# Side-chain changes in a nanobody against an ArsR-type target

The starting design is a 125-residue nanobody that, as modelled, uses all three CDR loops to meet its target, an HTH arsR-type domain-containing protein from Actinomycetes.

Target sequence: MARPRTTPRTVDHPDLAQVDLQQVMEALVDPVRRTVVSQLVRKGEDMSCGTFEAPVSVSTLTHHFNVLREAGVIRQYYVGVTKMNTLRADEMEERFPGLLSAVIAACAAEAGSNVE

Starting nanobody: DVQLVESGGGLVQAGGSLRLSCAASGFAFILHVMYWGRQAPGKGREWVSGISADGEDIAYASSVKGRFTISRDNAKNTLYLQMNNLKPEDTALYYCAKRNYGARSGGDFDEQAYWGQGTQVTVSS

Backbone model:
């Protein structure tokens, strides 16, 4: 007798109304997580977990995605077996006006000063 | 509310130049990929050019490559299109667009963006 297949893959996401500023700030303090967000902004489209460029292990990168998702910065979903990430840019700007854009602008300024 | 206001269109002779501007407000401009598109009389809307949020990745339709230059000024929330060596075939209503997040590669271009009202470009021979 065949056992039932596993349940459909779903990913839990917070209601942004329930996410406070502290949680978002803590999610964006880490440079790897800022690199993930910056790549989503540069591409302007959804990215699979495997397409991000970061100098960390797979398990470390998975941890970072979970922190960003739980803070409401990204949304994750599956297309078949592939886990996709999208930036909740407009929702985040509505919830905390100017926060994400200021962080991204500061990241760009920091990278520019390091070029010397 | 999202607003995209195009300007700089007009009547120009073939071989001439125009610079289009798109003033953006009501959203975080620096977080979004931006496009230029156009619609000639009796034709569907055509994607013309796109630029990444940081300005580092740029693409053009083959019909305009080498003649048109897209740029952005994130401090001024403004998108530009420099159009050189204009041809009668470039006559169209030109729109800027904000690409929405959640768009997937291969999706409908028109449905994945918010479009401005457009500015008319007319190239006479």
């Amino acid at each position: 007798m065949a056992r039932p297949r596993t349940t459909p893959r779903t990913v839990d996401h917070p209601d942004l109304a329930q996410v406070d500023l502290q949680q978002v700030m803590e999610a964006l303090v880490d440079p790897v997580r800022r690199t993930v967000v910056s790549q989503l902004v540069r591409k302007g489209e959804d990215m699979s977990c495997g397409t991000f460029e970061a100098p960390v292990s797979v398990s470390t990168l998975t941890h970072h995605f979970n922190v960003l998702r739980e803070a409401g910065v990204i949304r994750q979903y599956y297309v078949g077996v592939t886990k996709m990430n999208t930036l909740r840019a407009d929702e985040m700007e509505e919830r905390f006006p100017g926060l994400l854009s200021a962080v991204i602008a500061a990241c760009a300024a920091e990278a520019g000063s390091n070029v010397e | 509310d999202v607003q995209l206001v195009e300007s700089g269109g007009g009547l120009v002779q073939a071989g001439g130049s125009l610079r289009l501007s798109c003033a953006a407000s009501g959203f975080a401009f620096i977080l979004h990929v931006m496009y230029w598109g156009r619609q000639a009389p009796g034709k569907g809307r055509e994607w013309v050019s796109g630029i990444s949020a940081d300005g580092e990745d740029i693409a053009y339709a083959s019909s305009v490559k080498g003649r048109f230059t897209i740029s952005r000024d994130n401090a001024k929330n403004t998108l530009y299109l420099q159009m050189n060596n204009l041809k009668p075939e470039d006559t169209a209503l030109y729109y800027c667009a904000k690409r929405n997040y959640g768009a997937r590669s291969g999706g409908d271009f028109d449905e994945q963006a918010y479009w401005g009202q457009g500015t008319q470009v007319t190239v006479s021979s």

Residues are numbered sequentially along each chain, not by an antibody convention. All structures and outcomes here are computed, so experiments might show something different.

In CDR1, binder Leu31 sits in a largely nonpolar patch formed by the target's helical residues Val41, Ala89, Glu93, Leu100, Ser101 and Ile104. Beside it, binder Ala28 rests against target Glu93, and binder Ile30 against target Ser101. In CDR2, Asp54 and Asp57 both form salt bridges with target Arg42.

CDR3 pairs Lys98 with target Asp90 and Arg99 with target Glu45, and Arg99 also hydrogen-bonds to the backbone of target Gly44. Binder Tyr101 lies against target Gly44, Leu87 and Ala89, while the backbone of binder Gly102 hydrogen-bonds to Thr86 on a target strand.

## 1. p.Gly102Asn

The change p.Gly102Asn in CDR3 has an essentially neutral predicted effect. The backbone hydrogen bond from this position to target Thr86 disappears, and the asparagine only grazes target Asp90 and Glu91. The nanobody shifts: its Arg99 trades target Glu45 for Asp46 as a salt-bridge partner, and its Tyr101 gains packing and a backbone hydrogen bond with target Asp90. These gains and losses appear to cancel, and the starting design remains the baseline.

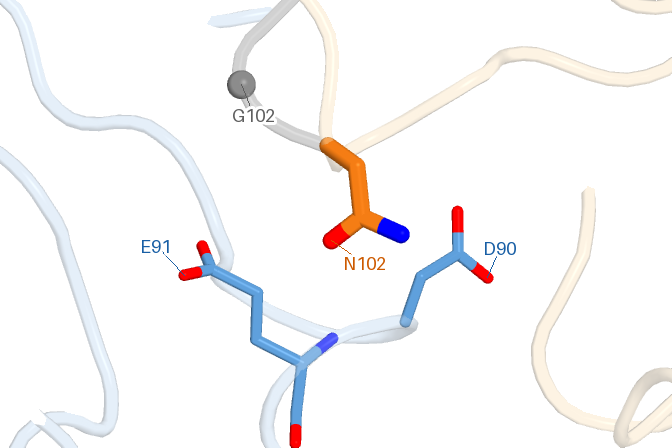
Close-up of p.Gly102Asn with the old binder laid onto the new pose, showing the old residue in gray, the new side chain in orange and target Asp90 and Glu91 in blue. Dashes in these pictures mark polar contacts in a single prediction; a bond that most other predictions lack is treated as absent in the text.

## 2. p.Ala28Met

In CDR1, p.Ala28Met is predicted to destabilize the complex greatly. Alanine sets only a methyl group against target Glu93, and with methionine the nanobody can no longer be placed reliably. The longer side chain may lack room, although there are no dependable new contacts to confirm this.

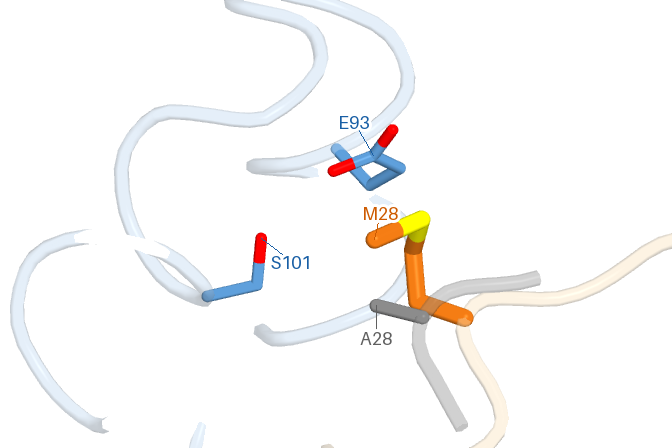
The p.Ala28Met change beside target Glu93 and Ser101.

## 3. p.Ala28Tyr

At the same position, p.Ala28Tyr brings a large predicted loss. A rigid aromatic ring replaces the small group that met target Glu93, and no trustworthy binding arrangement emerges. Methionine and tyrosine differ in shape and polarity, so their shared bulk is the likelier cause.

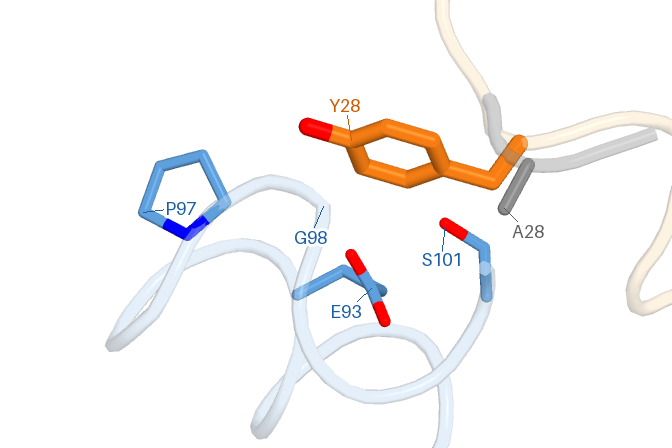
The p.Ala28Tyr change with target Glu93, Pro97, Gly98 and Ser101.

## 4. p.Tyr101Arg

With p.Tyr101Arg in CDR3, the modelled interface deteriorates. Arginine keeps tyrosine's contacts with target Gly44 and Leu87 but loses Ala89. It hydrogen-bonds to the backbone of target Leu40, and its own backbone bonds to target Asp90. Next door, the backbone of binder Gly102 exchanges target Thr86 for Arg75 and Leu87, while binder Arg99 loses its salt bridge to target Glu45.

The new hydrogen bonds do not compensate, which suggests that a broad aromatic face suits this surface better than a flexible, charged chain. Tyr101 stays in the baseline.

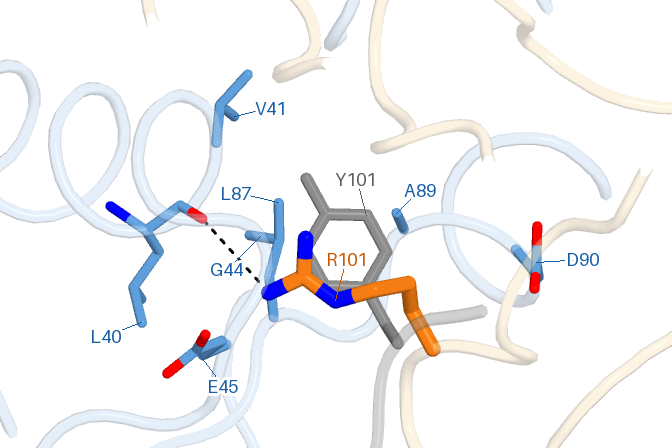
The p.Tyr101Arg change among target residues including Leu40, Gly44, Leu87, Ala89 and Asp90.

## 5. p.Leu31Ile

The CDR1 variant p.Leu31Ile is far inferior by the score. Leucine reaches into the patch around target Val41, Ala89, Leu100 and Ile104, whereas the isoleucine variant finds no convincing placement. The two residues match in size and are both hydrophobic, but isoleucine branches nearer the backbone. The site therefore seems to select for shape as well as nonpolar character.

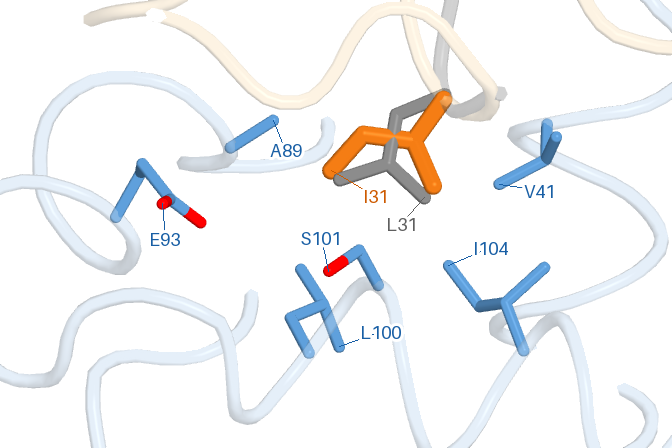
The p.Leu31Ile change with target Val41, Ala89, Glu93, Leu100, Ser101 and Ile104.

## 6. p.Arg104Leu

The predicted effect of p.Arg104Leu in CDR3 is strongly negative. Arginine makes only glancing contact with target Asp46 and Tyr77, yet with leucine the position of the whole nanobody becomes uncertain. Such light contacts do not explain so large a loss.

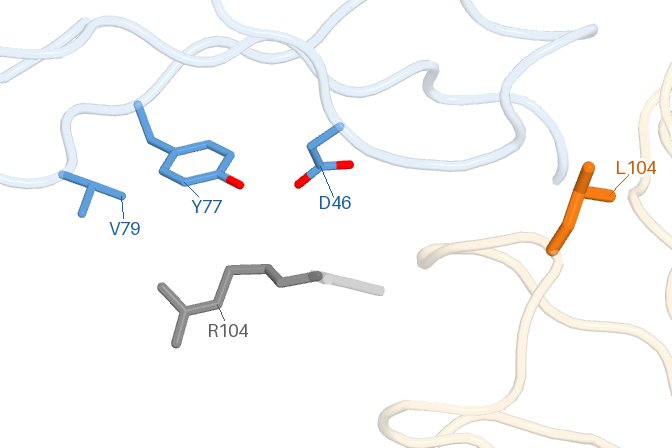
The p.Arg104Leu variant laid onto the earlier design's pose, with target Asp46, Tyr77 and Val79.

## 7. p.Ala28His

The modelled interface deteriorates sharply with p.Ala28His. Histidine keeps alanine's contact with target Glu93 and also reaches Ser101, but over in CDR2, binder Asp57 loses its salt bridge to target Arg42. A larger residue here may disturb how the rest of the nanobody sits, consistent with the methionine and tyrosine results. Extra local contact need not benefit the complex as a whole.

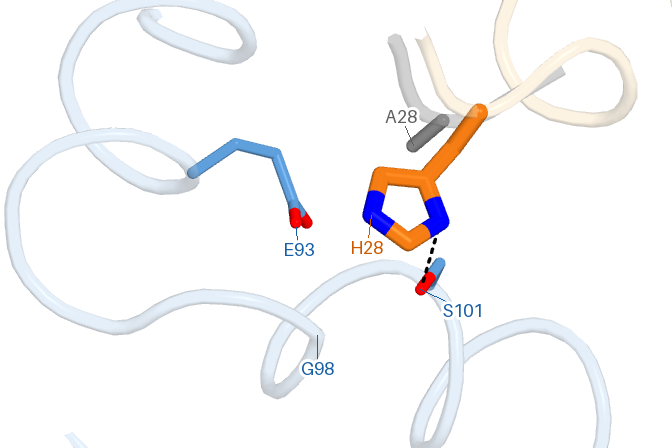
The p.Ala28His change near target Glu93, Gly98 and Ser101.

## 8. p.Leu31Phe

A large predicted loss follows p.Leu31Phe. Phenylalanine still lies against target Val41, Ala89, Leu100 and Ser101, but gives up leucine's contacts with Glu93 and Ile104. The flat ring probably follows the contours between these helices less closely. Together with isoleucine, it points to a specific fit for leucine, which is retained.

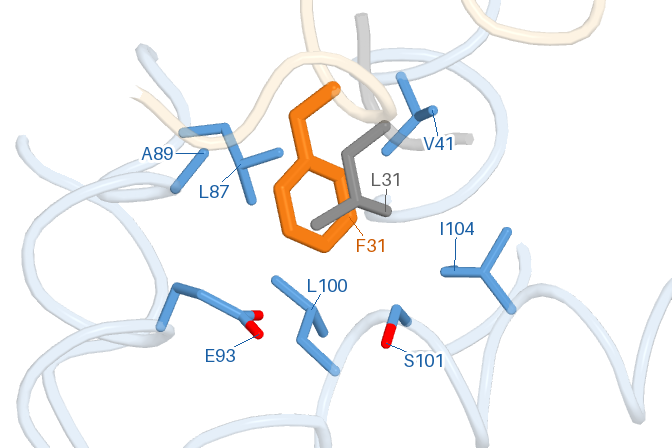
The p.Leu31Phe change among target residues including Val41, Ala89, Glu93, Leu100 and Ile104.

## 9. p.His32Arg

The CDR1 change p.His32Arg is predicted to destabilize the complex. Histidine only skims target Asp90, whereas arginine forms a salt bridge with it, so the contacts alone do not account for the loss. One possibility is that Asp90, already paired with binder Lys98, offers too little to repay the cost of ordering and desolvating a second long, positive side chain.

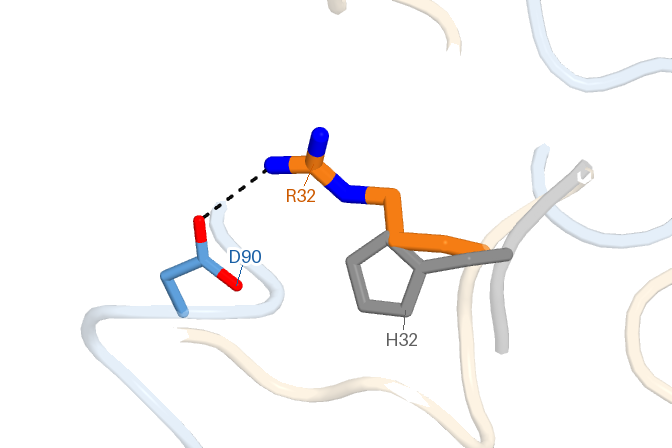
The p.His32Arg change and target Asp90.

## 10. p.Asp57Ile/p.Tyr101Ile

The double variant p.Asp57Ile/p.Tyr101Ile is much inferior to the baseline by the score. It removes both a carboxylate that paired with target Arg42 and the ring that covered target Gly44, Leu87 and Ala89, and its binding geometry is left unresolved. Isoleucine supplies neither a charge nor a flat face, but the loss cannot be assigned to either change alone.

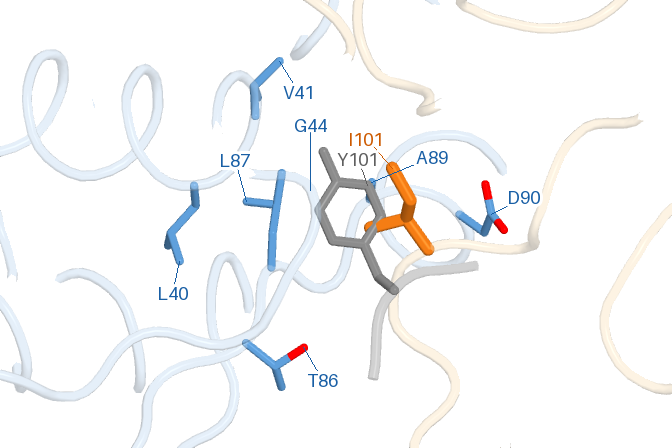
The p.Tyr101Ile change with target residues including Leu40, Gly44, Leu87 and Ala89.

## 11. p.Tyr101Gly

On its own, p.Tyr101Gly has a severely negative predicted effect. No side chain remains to cover target Gly44, Leu87 and Ala89, and the complex cannot be modelled with confidence. Lost packing is a plausible cause, perhaps compounded by a more flexible CDR3. As with arginine, the result argues for an aromatic residue here.

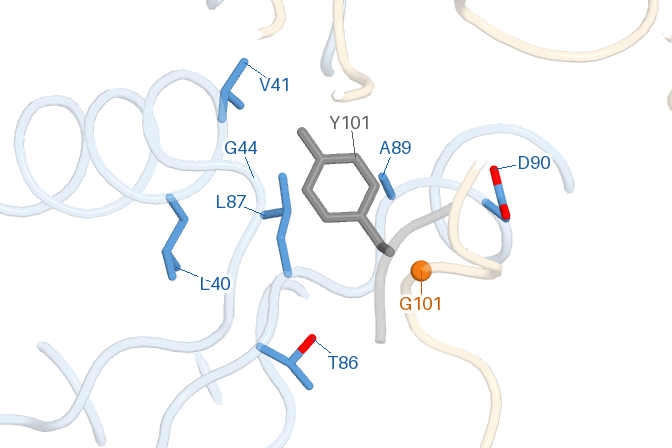
The p.Tyr101Gly change near target residues including Gly44, Thr86, Leu87 and Ala89.

## 12. p.Ala28Ser

With p.Ala28Ser, the design is about level with the baseline by the score. Serine exchanges alanine's packing against target Glu93 for a hydrogen bond to target Ser101. Tolerance of this small polar residue supports the inference that size is the main constraint at position 28. With no clear gain, the change is not adopted, and the baseline is still the starting design.

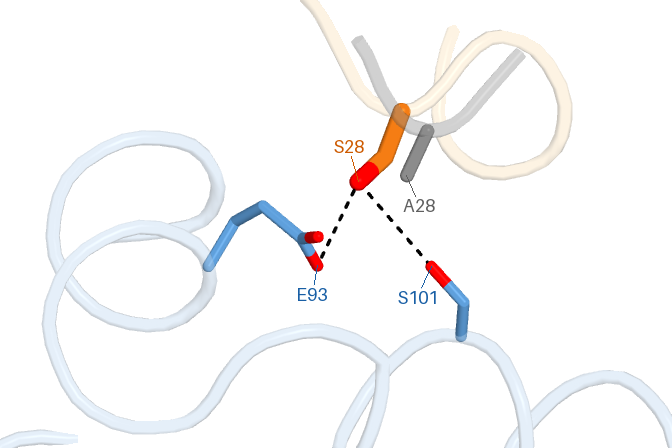
The p.Ala28Ser change beside target Glu93 and Ser101.

## 13. p.Val33Leu

In CDR1, p.Val33Leu is predicted to stabilize the complex. Valine only brushes target Val41, Arg42, Lys43 and Gly44, where a helix gives way to a loop. Leucine, one carbon longer, settles against Gly44. Glycine leaves its backbone accessible, and the added reach probably closes a small gap over it. Leu33 is carried forward in the new baseline.

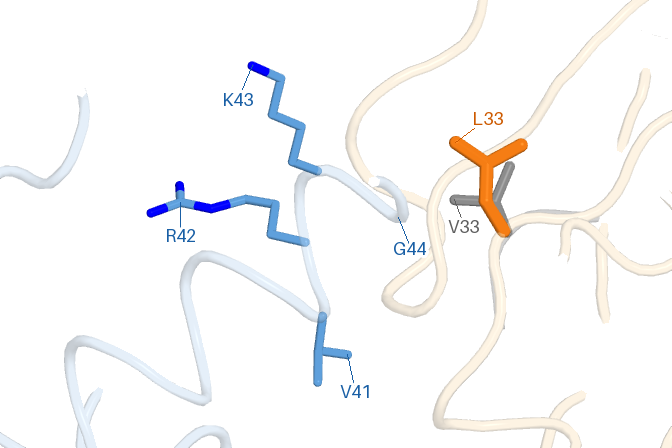
The p.Val33Leu change with target Val41, Arg42, Lys43 and Gly44.

## 14. p.Arg99Met

Made on the Leu33 baseline, p.Arg99Met gives a predicted loss. Arginine provides a hydrogen bond to the backbone of target Gly44 and a salt bridge to Glu45. Methionine can form neither and has only faint contact with Gly44. Weaker engagement of this polar, acidic loop is the likely reason, and Arg99 is kept.

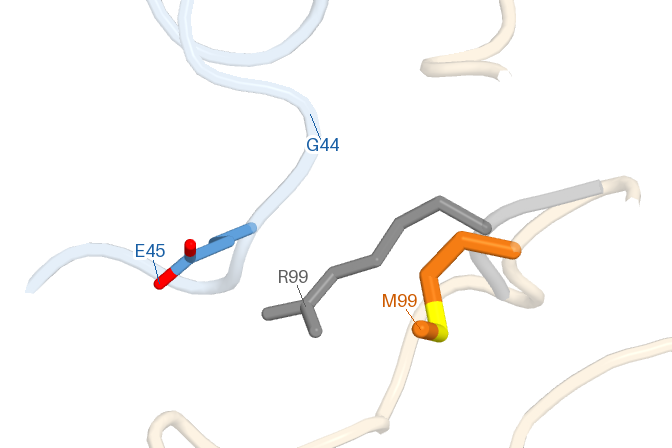
The p.Arg99Met change beside target Gly44 and Glu45.

## 15. p.Tyr101Trp/p.Arg104Pro

With p.Tyr101Trp/p.Arg104Pro added to the Leu33 baseline, the modelled interface improves. Tryptophan keeps tyrosine's contacts with target Gly44 and Leu87, leaves Ala89, and extends over Leu40, Val41 and Glu45. At binder position 104, neither the baseline's arginine nor the proline has a persistent contact with the target. Binder Arg99 loses its hydrogen bond to target Gly44 and its salt bridge to Glu45, so those particular bonds seem dispensable in this setting.

The larger ring system offers a plausible explanation, but proline could also help by restricting the shape of CDR3. Neither change is tested alone, so the gain belongs to the pair, and both are kept.

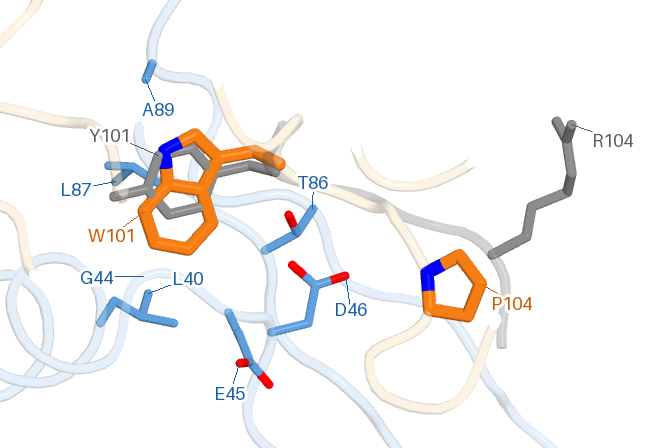
The p.Tyr101Trp/p.Arg104Pro changes with target residues including Leu40, Gly44, Glu45, Asp46 and Leu87.

## Final design and interface preferences

The best design overall carries p.Val33Leu/p.Tyr101Trp/p.Arg104Pro. It is far superior to the start by the score, although confidence in its predicted interface is moderate.

Final nanobody: DVQLVESGGGLVQAGGSLRLSCAASGFAFILHLMYWGRQAPGKGREWVSGISADGEDIAYASSVKGRFTISRDNAKNTLYLQMNNLKPEDTALYYCAKRNWGAPSGGDFDEQAYWGQGTQVTVSS

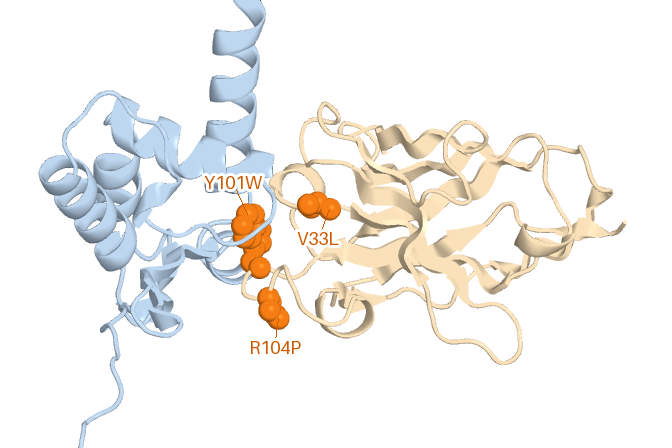
The whole final complex, with the target in pale blue, the binder in pale orange and the side chains that differ from the start as orange spheres.

The predictions favor a binder that fits two neighboring surfaces closely. On the helical patch of target Val41, Ala89, Leu100 and Ile104, they favor leucine at binder position 31, flanked by a small residue, alanine or serine, at 28. Binder Ile30 also contacts this edge but is never varied. Around target Gly44, they favor the reach of leucine at 33 and a broad aromatic residue at 101 that extends to target Leu87, with tryptophan alongside Pro104 the best combination tried.

Polar contacts border this packing. In the final model, binder His32 and Lys98 engage target Asp90, and the backbone of binder Gly102 bonds to target Asp46 and Thr86. Binder Arg99, preferred over methionine, lies against target Glu45. The initial CDR2 salt bridges to target Arg42 are not among the final contacts, so their importance is uncertain.

The predictions disfavor bulk at binder position 28, isoleucine or phenylalanine at 31, arginine at 32, loss of the ring at 101 and, for unclear reasons, leucine at 104. On this target, well-matched side-chain shape appears to count for more than an added hydrogen bond or salt bridge.